Minibinder substitutions against a Paenibacillaceae carbohydrate-binding domain-containing protein

The surface covered on this carbohydrate-binding domain-containing protein from Paenibacillaceae consisted of a largely polar loop and a neighboring patch rich in alanine and glycine. The binder had 71 residues. Nothing here was made or assayed: structures and outcomes alike were computed.

Target sequence: MDRYEIPYRSGAIRKEGGDLPPLAVDRLQWLDADNPPETHVRVSYDEEALDVRFRVFEENPTVRYAQDASPVYEDSCVEFFLQPLPGEDARYLNFEWNAAGALLLQIGEGREARQPVGSGGSLFGVRAQAGLSDPASGRAYWELAFRIPFAFLRQWFPGFRTEPGVRMRGNFYKCGDRTPQPHYLSWQAVSSERPDFHRSDCFGELAFGSRKPTIGE

Starting binder: MKRKKLRYKQVDLYFDPWKLNPEDIAKAFKKYLRFLPPNINWKLVGAVFFREKDDDDDLYVLRMIFEYYED

Backbone model:
């Protein structure tokens, strides 16, 4: 049962979410890799947006591209594929970010005939940082965080709703075609003989959790 | 007393040939600077912009040399 209930939280998405459970992007796909980069993602939402934060234990991320709409999947790259209106709209967004925050973003029903979706990580408030250190283990990591405004989702998916219990589908990935050890990692397994992250039939369920604060306490 | 060691880092950033105006280059440079490890004092000491072929494509490259000190 590959489902995640996205917790409701207010506050800055760039701070450590102490109570926020991470999702592991740890299913090795298609290529053998010794010690692929340990990759975690934390997702939450508030009244205005989804908050997404990747943490990748990759000390020296590869970054060749700094401009949006570049082939960022060649770099150290984290990805969020999101189908906001499953059952009503087969299209999904592919947010692909290299470690420095260059964004490739498209929309479509599959790999073919995808359309570009505007430009700019500035709409999504991306923050990207290398050279961080985990206090518990001393391990070096880089971090990338961004927000997906619900207004943006409603623009592209007019029937989209943000009430608790509303269900979306998606997957999270880590890759890097021109990193020193090329690899493909996924949150949900991708049943494909050849490398292909564009498998919406393999997406997991993402549902908005309760907005109930601890009222009355 | 520990002596810090002087080091150099080369960074090659690749540009879309249609996005080479000064504002686009500055935006890319500033984005990359913010990404670099924050506990190191990075000093840009050299830069060159050049064209490179890769699999018959023309690629436009900003090569930057940073100076920094390491324990």

The binder's first strand and following loop ran along target Arg64 to Asp68, while its first helix and the next loop covered target Val63, Ala99 to Gly101, and Ala128 to Gly131. Each round altered the parent, the best design so far. All substitutions refer to the binder.

Round 1 tried p.Phe35Leu + p.Pro38Phe. Phe35, on the helix, lay against target Val63, Ala99, Ala100 and Ala128 to Ala130, with backbone hydrogen bonds to Gln129 and Ala130; Pro38 rested on Gln129. The predicted loss was large. Leu35 lost Ala128 and those bonds, Phe38 only grazed Gln129, and binder Leu36 and Pro37 lost their contacts, suggesting that either substitution, or both, had loosened this segment.

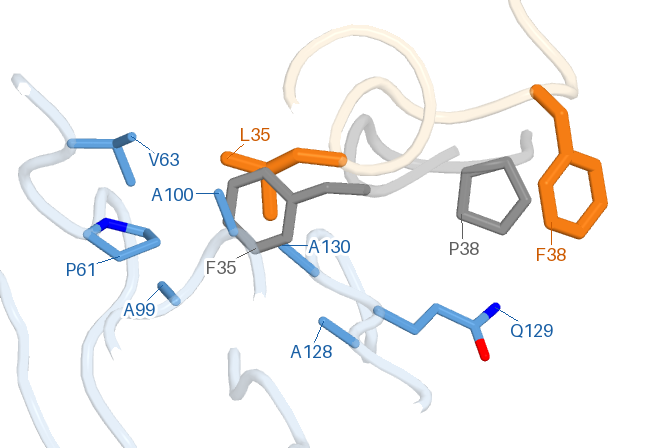
The p.Phe35Leu + p.Pro38Phe sites near target Val63, Ala99, Ala100 and Ala128 to Ala130, with old side chains gray, new ones orange and target residues blue. Here and below, any dashes link polar atoms that lie close in one sampled model; the text goes by what most predictions agree on, which may be fewer bonds.

Round 2 made p.Tyr14Ile in the first strand, where tyrosine contacted target Arg64 and Tyr65 and shared a backbone hydrogen bond with Arg64. The modelled interaction got stronger, and this became the parent. Ile14 kept those contacts, while binder Lys31 settled against target Ala100 and Gly101. A beta-branched residue may have steadied the strand.

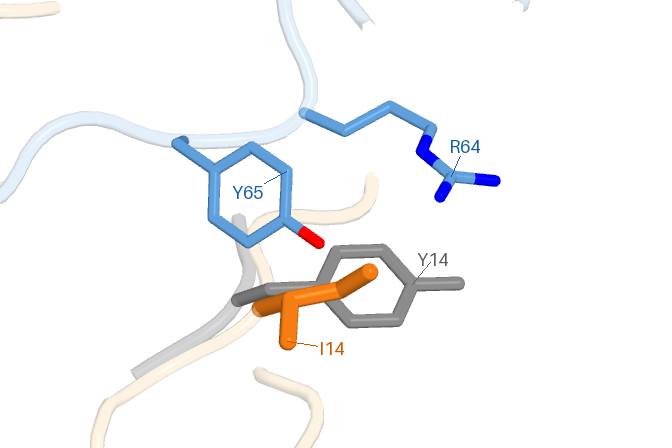
The p.Tyr14Ile site with target Arg64 and Tyr65.

In round 3, p.Phe35Ser replaced the ring spanning target Val63 and the alanine patch. It was computed to be strongly unfavorable. No reliable bound arrangement emerged, plausibly because this parent depended on nonpolar coverage that serine could not supply.

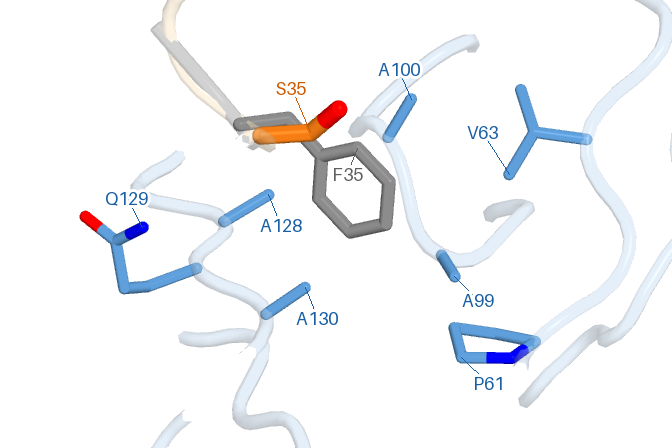
The p.Phe35Ser variant laid onto the earlier pose, near target Val63, Ala99, Ala100 and Ala128 to Ala130.

Round 4 combined p.Ile14Trp + p.Ala28Val. Ile14 lay along target Arg64 and Tyr65, and helix residue Ala28 touched Ala66. The pair was predicted to impair binding severely. Both new residues kept those partners, but binder Lys19 lost its hydrogen bond to the Asp68 backbone, and Lys31 its packing against Ala100 and Gly101. Extra bulk at either site may have shifted the binder.

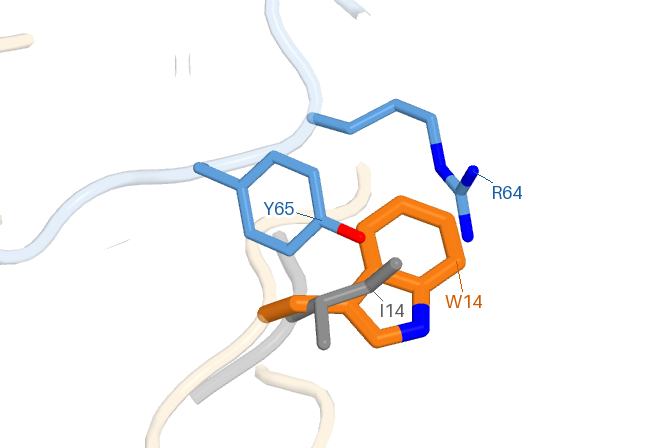
The p.Ile14Trp site with target Arg64 and Tyr65.

Round 5 used p.Ile14Tyr + p.Phe15Ser, changing the strand residues that met target Arg64 and Tyr65, and Gln67, respectively. The modelled interaction got much weaker. Ser15 hydrogen-bonded to Gln67, but binder Asp16 lost its backbone bond to that residue. Undoing round 2 probably explained some of the loss, and removing the ring may have added to it.

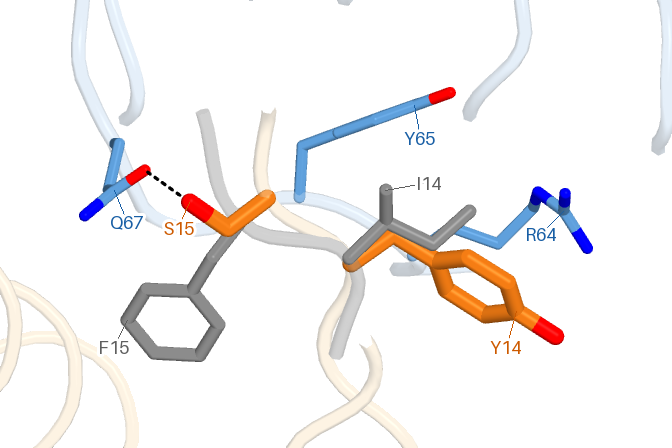
The p.Ile14Tyr + p.Phe15Ser sites with target Arg64, Tyr65 and Gln67.

Round 6 introduced p.Leu13Phe at a strand position touching target Arg64 and Ala66. A large predicted loss followed. Phe13 reached the same residues, yet binder Lys19 lost its bond to Asp68 and Lys31 left Ala100. The rigid ring perhaps fitted less well than leucine and displaced nearby contacts.

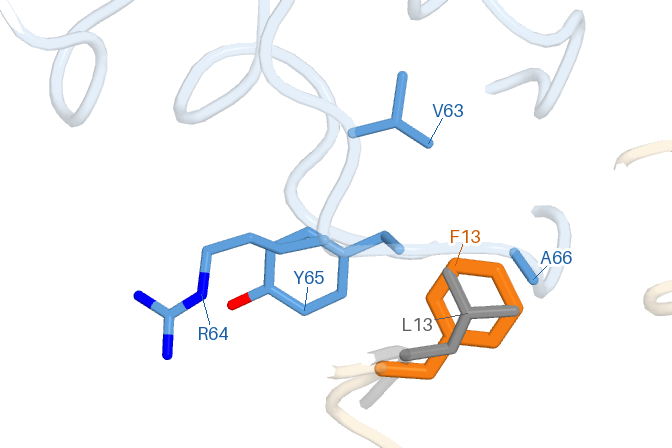
The p.Leu13Phe site with target Val63 to Ala66.

Round 7 paired p.Lys31Tyr + p.Phe35Leu on the helix. Lys31 formed a salt bridge with target Asp68, touched Ala100 and Gly101, and hydrogen-bonded to the Gly101 backbone; Phe35 covered the alanine patch. The combination was predicted to be highly damaging. The complex could not be placed with confidence, and the loss of the charge could not be separated from that of the phenyl ring.

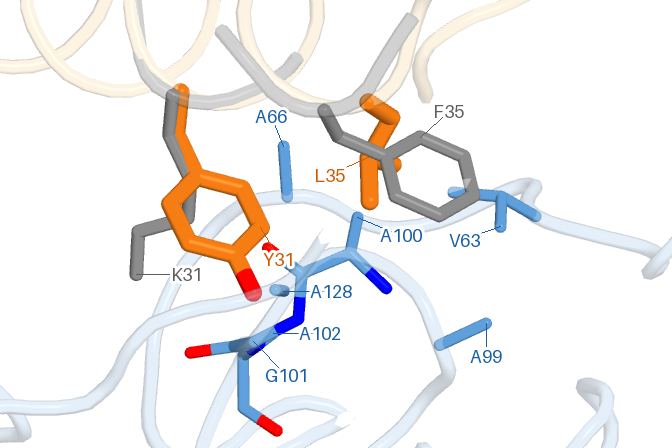
The p.Lys31Tyr + p.Phe35Leu variant laid onto the earlier pose, near target Val63, Ala66, Ala99 to Ala102 and Ala128.

In round 8, p.Asp16Glu lengthened a loop residue that made a backbone hydrogen bond with target Gln67. This was computed to be unfavorable. Glu16 scarcely reached Gln67, and binder Lys19 lost its bonds to Gln67 and Asp68. The shorter aspartate may have held the loop in a better shape.

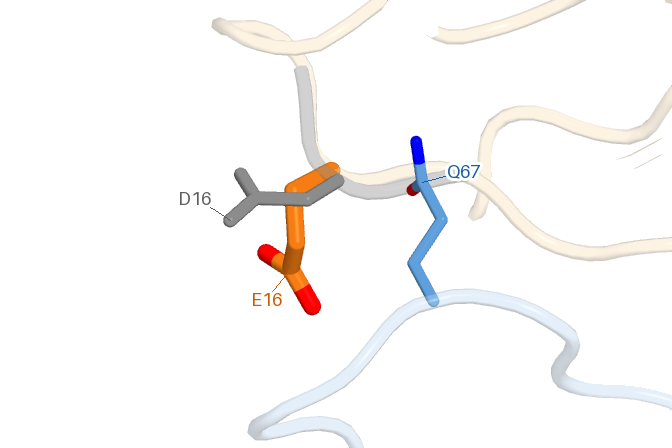
The p.Asp16Glu site with target Gln67.

Round 9 brought p.Asp12Thr + p.Ala28Leu. Strand residue Asp12 only brushed target Val63 and Arg64, while Ala28 sat against Ala66. The predicted loss was severe, and no dependable pose was found. Together with round 4, this suggested little room at position 28, although neither round changed it alone.

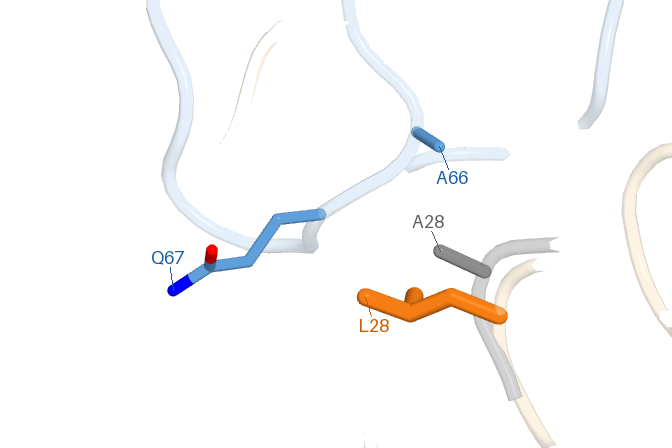
The p.Ala28Leu site with target Ala66 and Gln67.

Round 10 made p.Phe15Tyr, adding a hydroxyl to the ring resting on target Gln67. It was predicted to be tolerated, with no clear gain, so the parent stayed. Tyr15 still lay against Gln67, suggesting that the ring was the useful part.

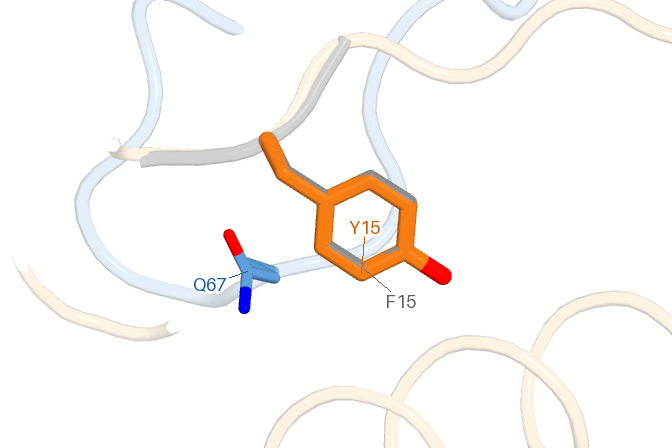
The p.Phe15Tyr site with target Gln67.

Round 11 tried p.Lys19Arg + p.Lys31Arg. Loop residue Lys19 made backbone-mediated hydrogen bonds with target Gln67 and Asp68, while Lys31 paired with Asp68 and met Ala100 and Gly101. The pair was predicted to improve binding, and both were carried forward. Arg19 kept its bonds and also leaned on Gln67. Arg31 kept the salt bridge, extended its packing to Ala102, and hydrogen-bonded to the backbone of Ala66 instead of Gly101. Arginine's broad, flat tip may have added surface while preserving charge, but neither substitution was isolated.

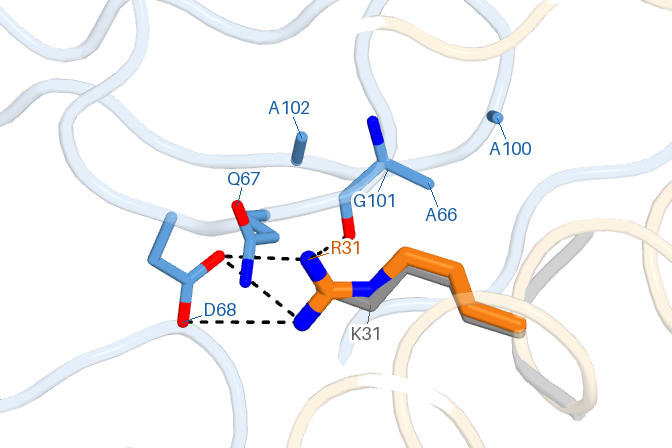
The p.Lys31Arg site with target Ala66 to Asp68 and Ala100 to Ala102.

In round 12, p.Phe15Arg exchanged the ring on target Gln67 for a flexible, charged chain. The modelled interaction got far weaker. Arg15 hardly met Gln67, which, alongside the serine and tyrosine variants, pointed to a preference for an aromatic face here.

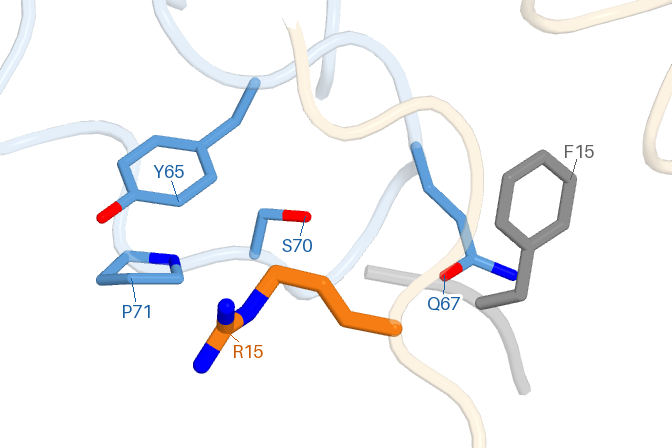
The p.Phe15Arg site, with the old binder laid onto the new pose, near target Tyr65, Gln67, Ser70 and Pro71.

Round 13 applied p.Arg31Phe to the residue linking target Asp68, Ala66 and Ala100 to Ala102. It was predicted to impair binding. Phe31 covered much the same surface but lacked the salt bridge and hydrogen bond, and binder Ala28 left Ala66. Packing alone apparently could not replace the polar links.

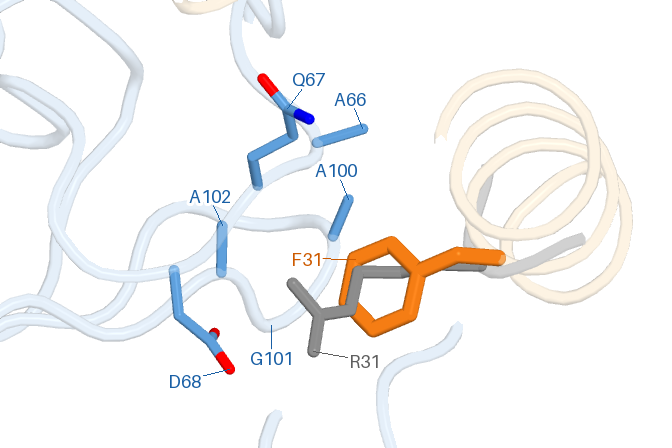
The p.Arg31Phe site with target Ala66 to Asp68 and Ala100 to Ala102.

Round 14 joined p.Phe35Ser + p.Pro37Ala. Phe35 spanned target Val63 and the alanine patch, and Pro37 rested on Ala130 and Gly131. Predicted binding was essentially unchanged, and the parent was kept. Ser35 touched Ala100 and Ala128 and retained the backbone bond to Ala130, while Ala37 made only glancing contact. These contacts did not explain the contrast with round 3. The parent's new arginines or a more flexible loop might have compensated.

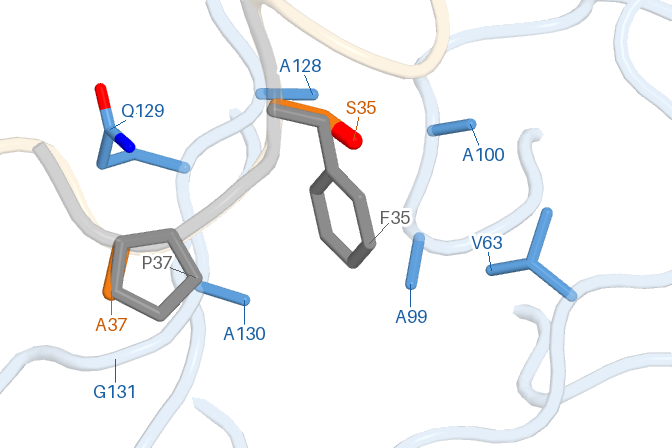
The p.Phe35Ser + p.Pro37Ala sites with target Val63, Ala99, Ala100 and Ala128 to Gly131.

Round 15 tried p.Asp24Thr + p.Phe35His. Helix residue Asp24 lay at the fringe of target Gln67, and Phe35 covered Val63 and the alanines. The result was a predicted loss. Thr24 remained peripheral; His35 kept the backbone bonds but lost Val63 and Ala99, and binder Pro37 left Ala130. Reduced coverage may have contributed, though Ser35 had lost the same partners without clear cost in round 14, and an effect of Thr24 could not be excluded.

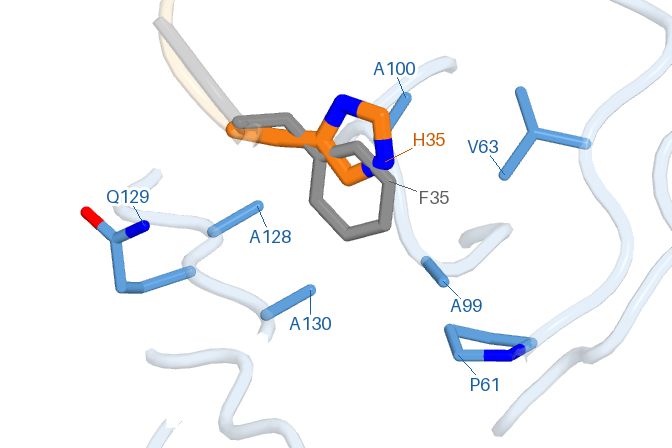
The p.Phe35His site with target Pro61, Val63, Ala99, Ala100 and Ala128 to Ala130.

The best design overall came from round 11 and carried p.Tyr14Ile + p.Lys19Arg + p.Lys31Arg. Its predicted binding was far stronger than the start's, and its confidently modelled interface also included a salt bridge between binder Asp54 and target Arg178.

Final binder: MKRKKLRYKQVDLIFDPWRLNPEDIAKAFKRYLRFLPPNINWKLVGAVFFREKDDDDDLYVLRMIFEYYED

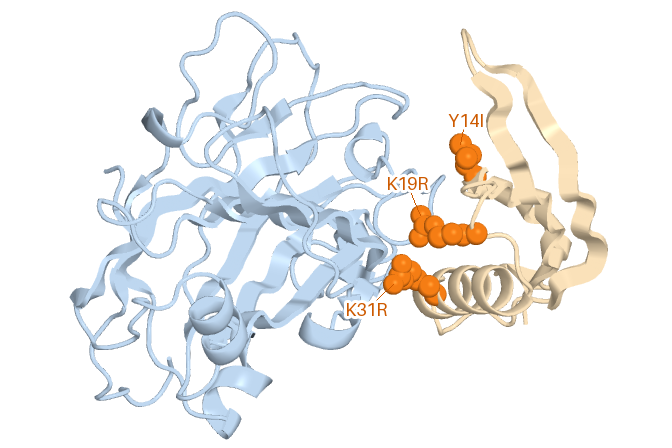
The whole final complex, with the target pale blue, the binder pale orange and side chains differing from the start as orange spheres.

Along target Arg64 to Gln67, the predictions favored a backbone-bonded binder strand with leucine at 13, isoleucine at 14 and phenylalanine or tyrosine at 15, followed by aspartate at 16. Around target Asp68, they favored arginines at binder 19 and 31 as a pair, with 31 supplying the salt bridge. Alanine at binder 28 and phenylalanine at 35 were the safest choices against Ala66 and the alanine patch, respectively, although the ring was dispensable in one combination. The predictions argued against aromatics at 13, 14 and 31, a nonaromatic residue at 15, a longer acid at 16 and, less certainly, added bulk at 28.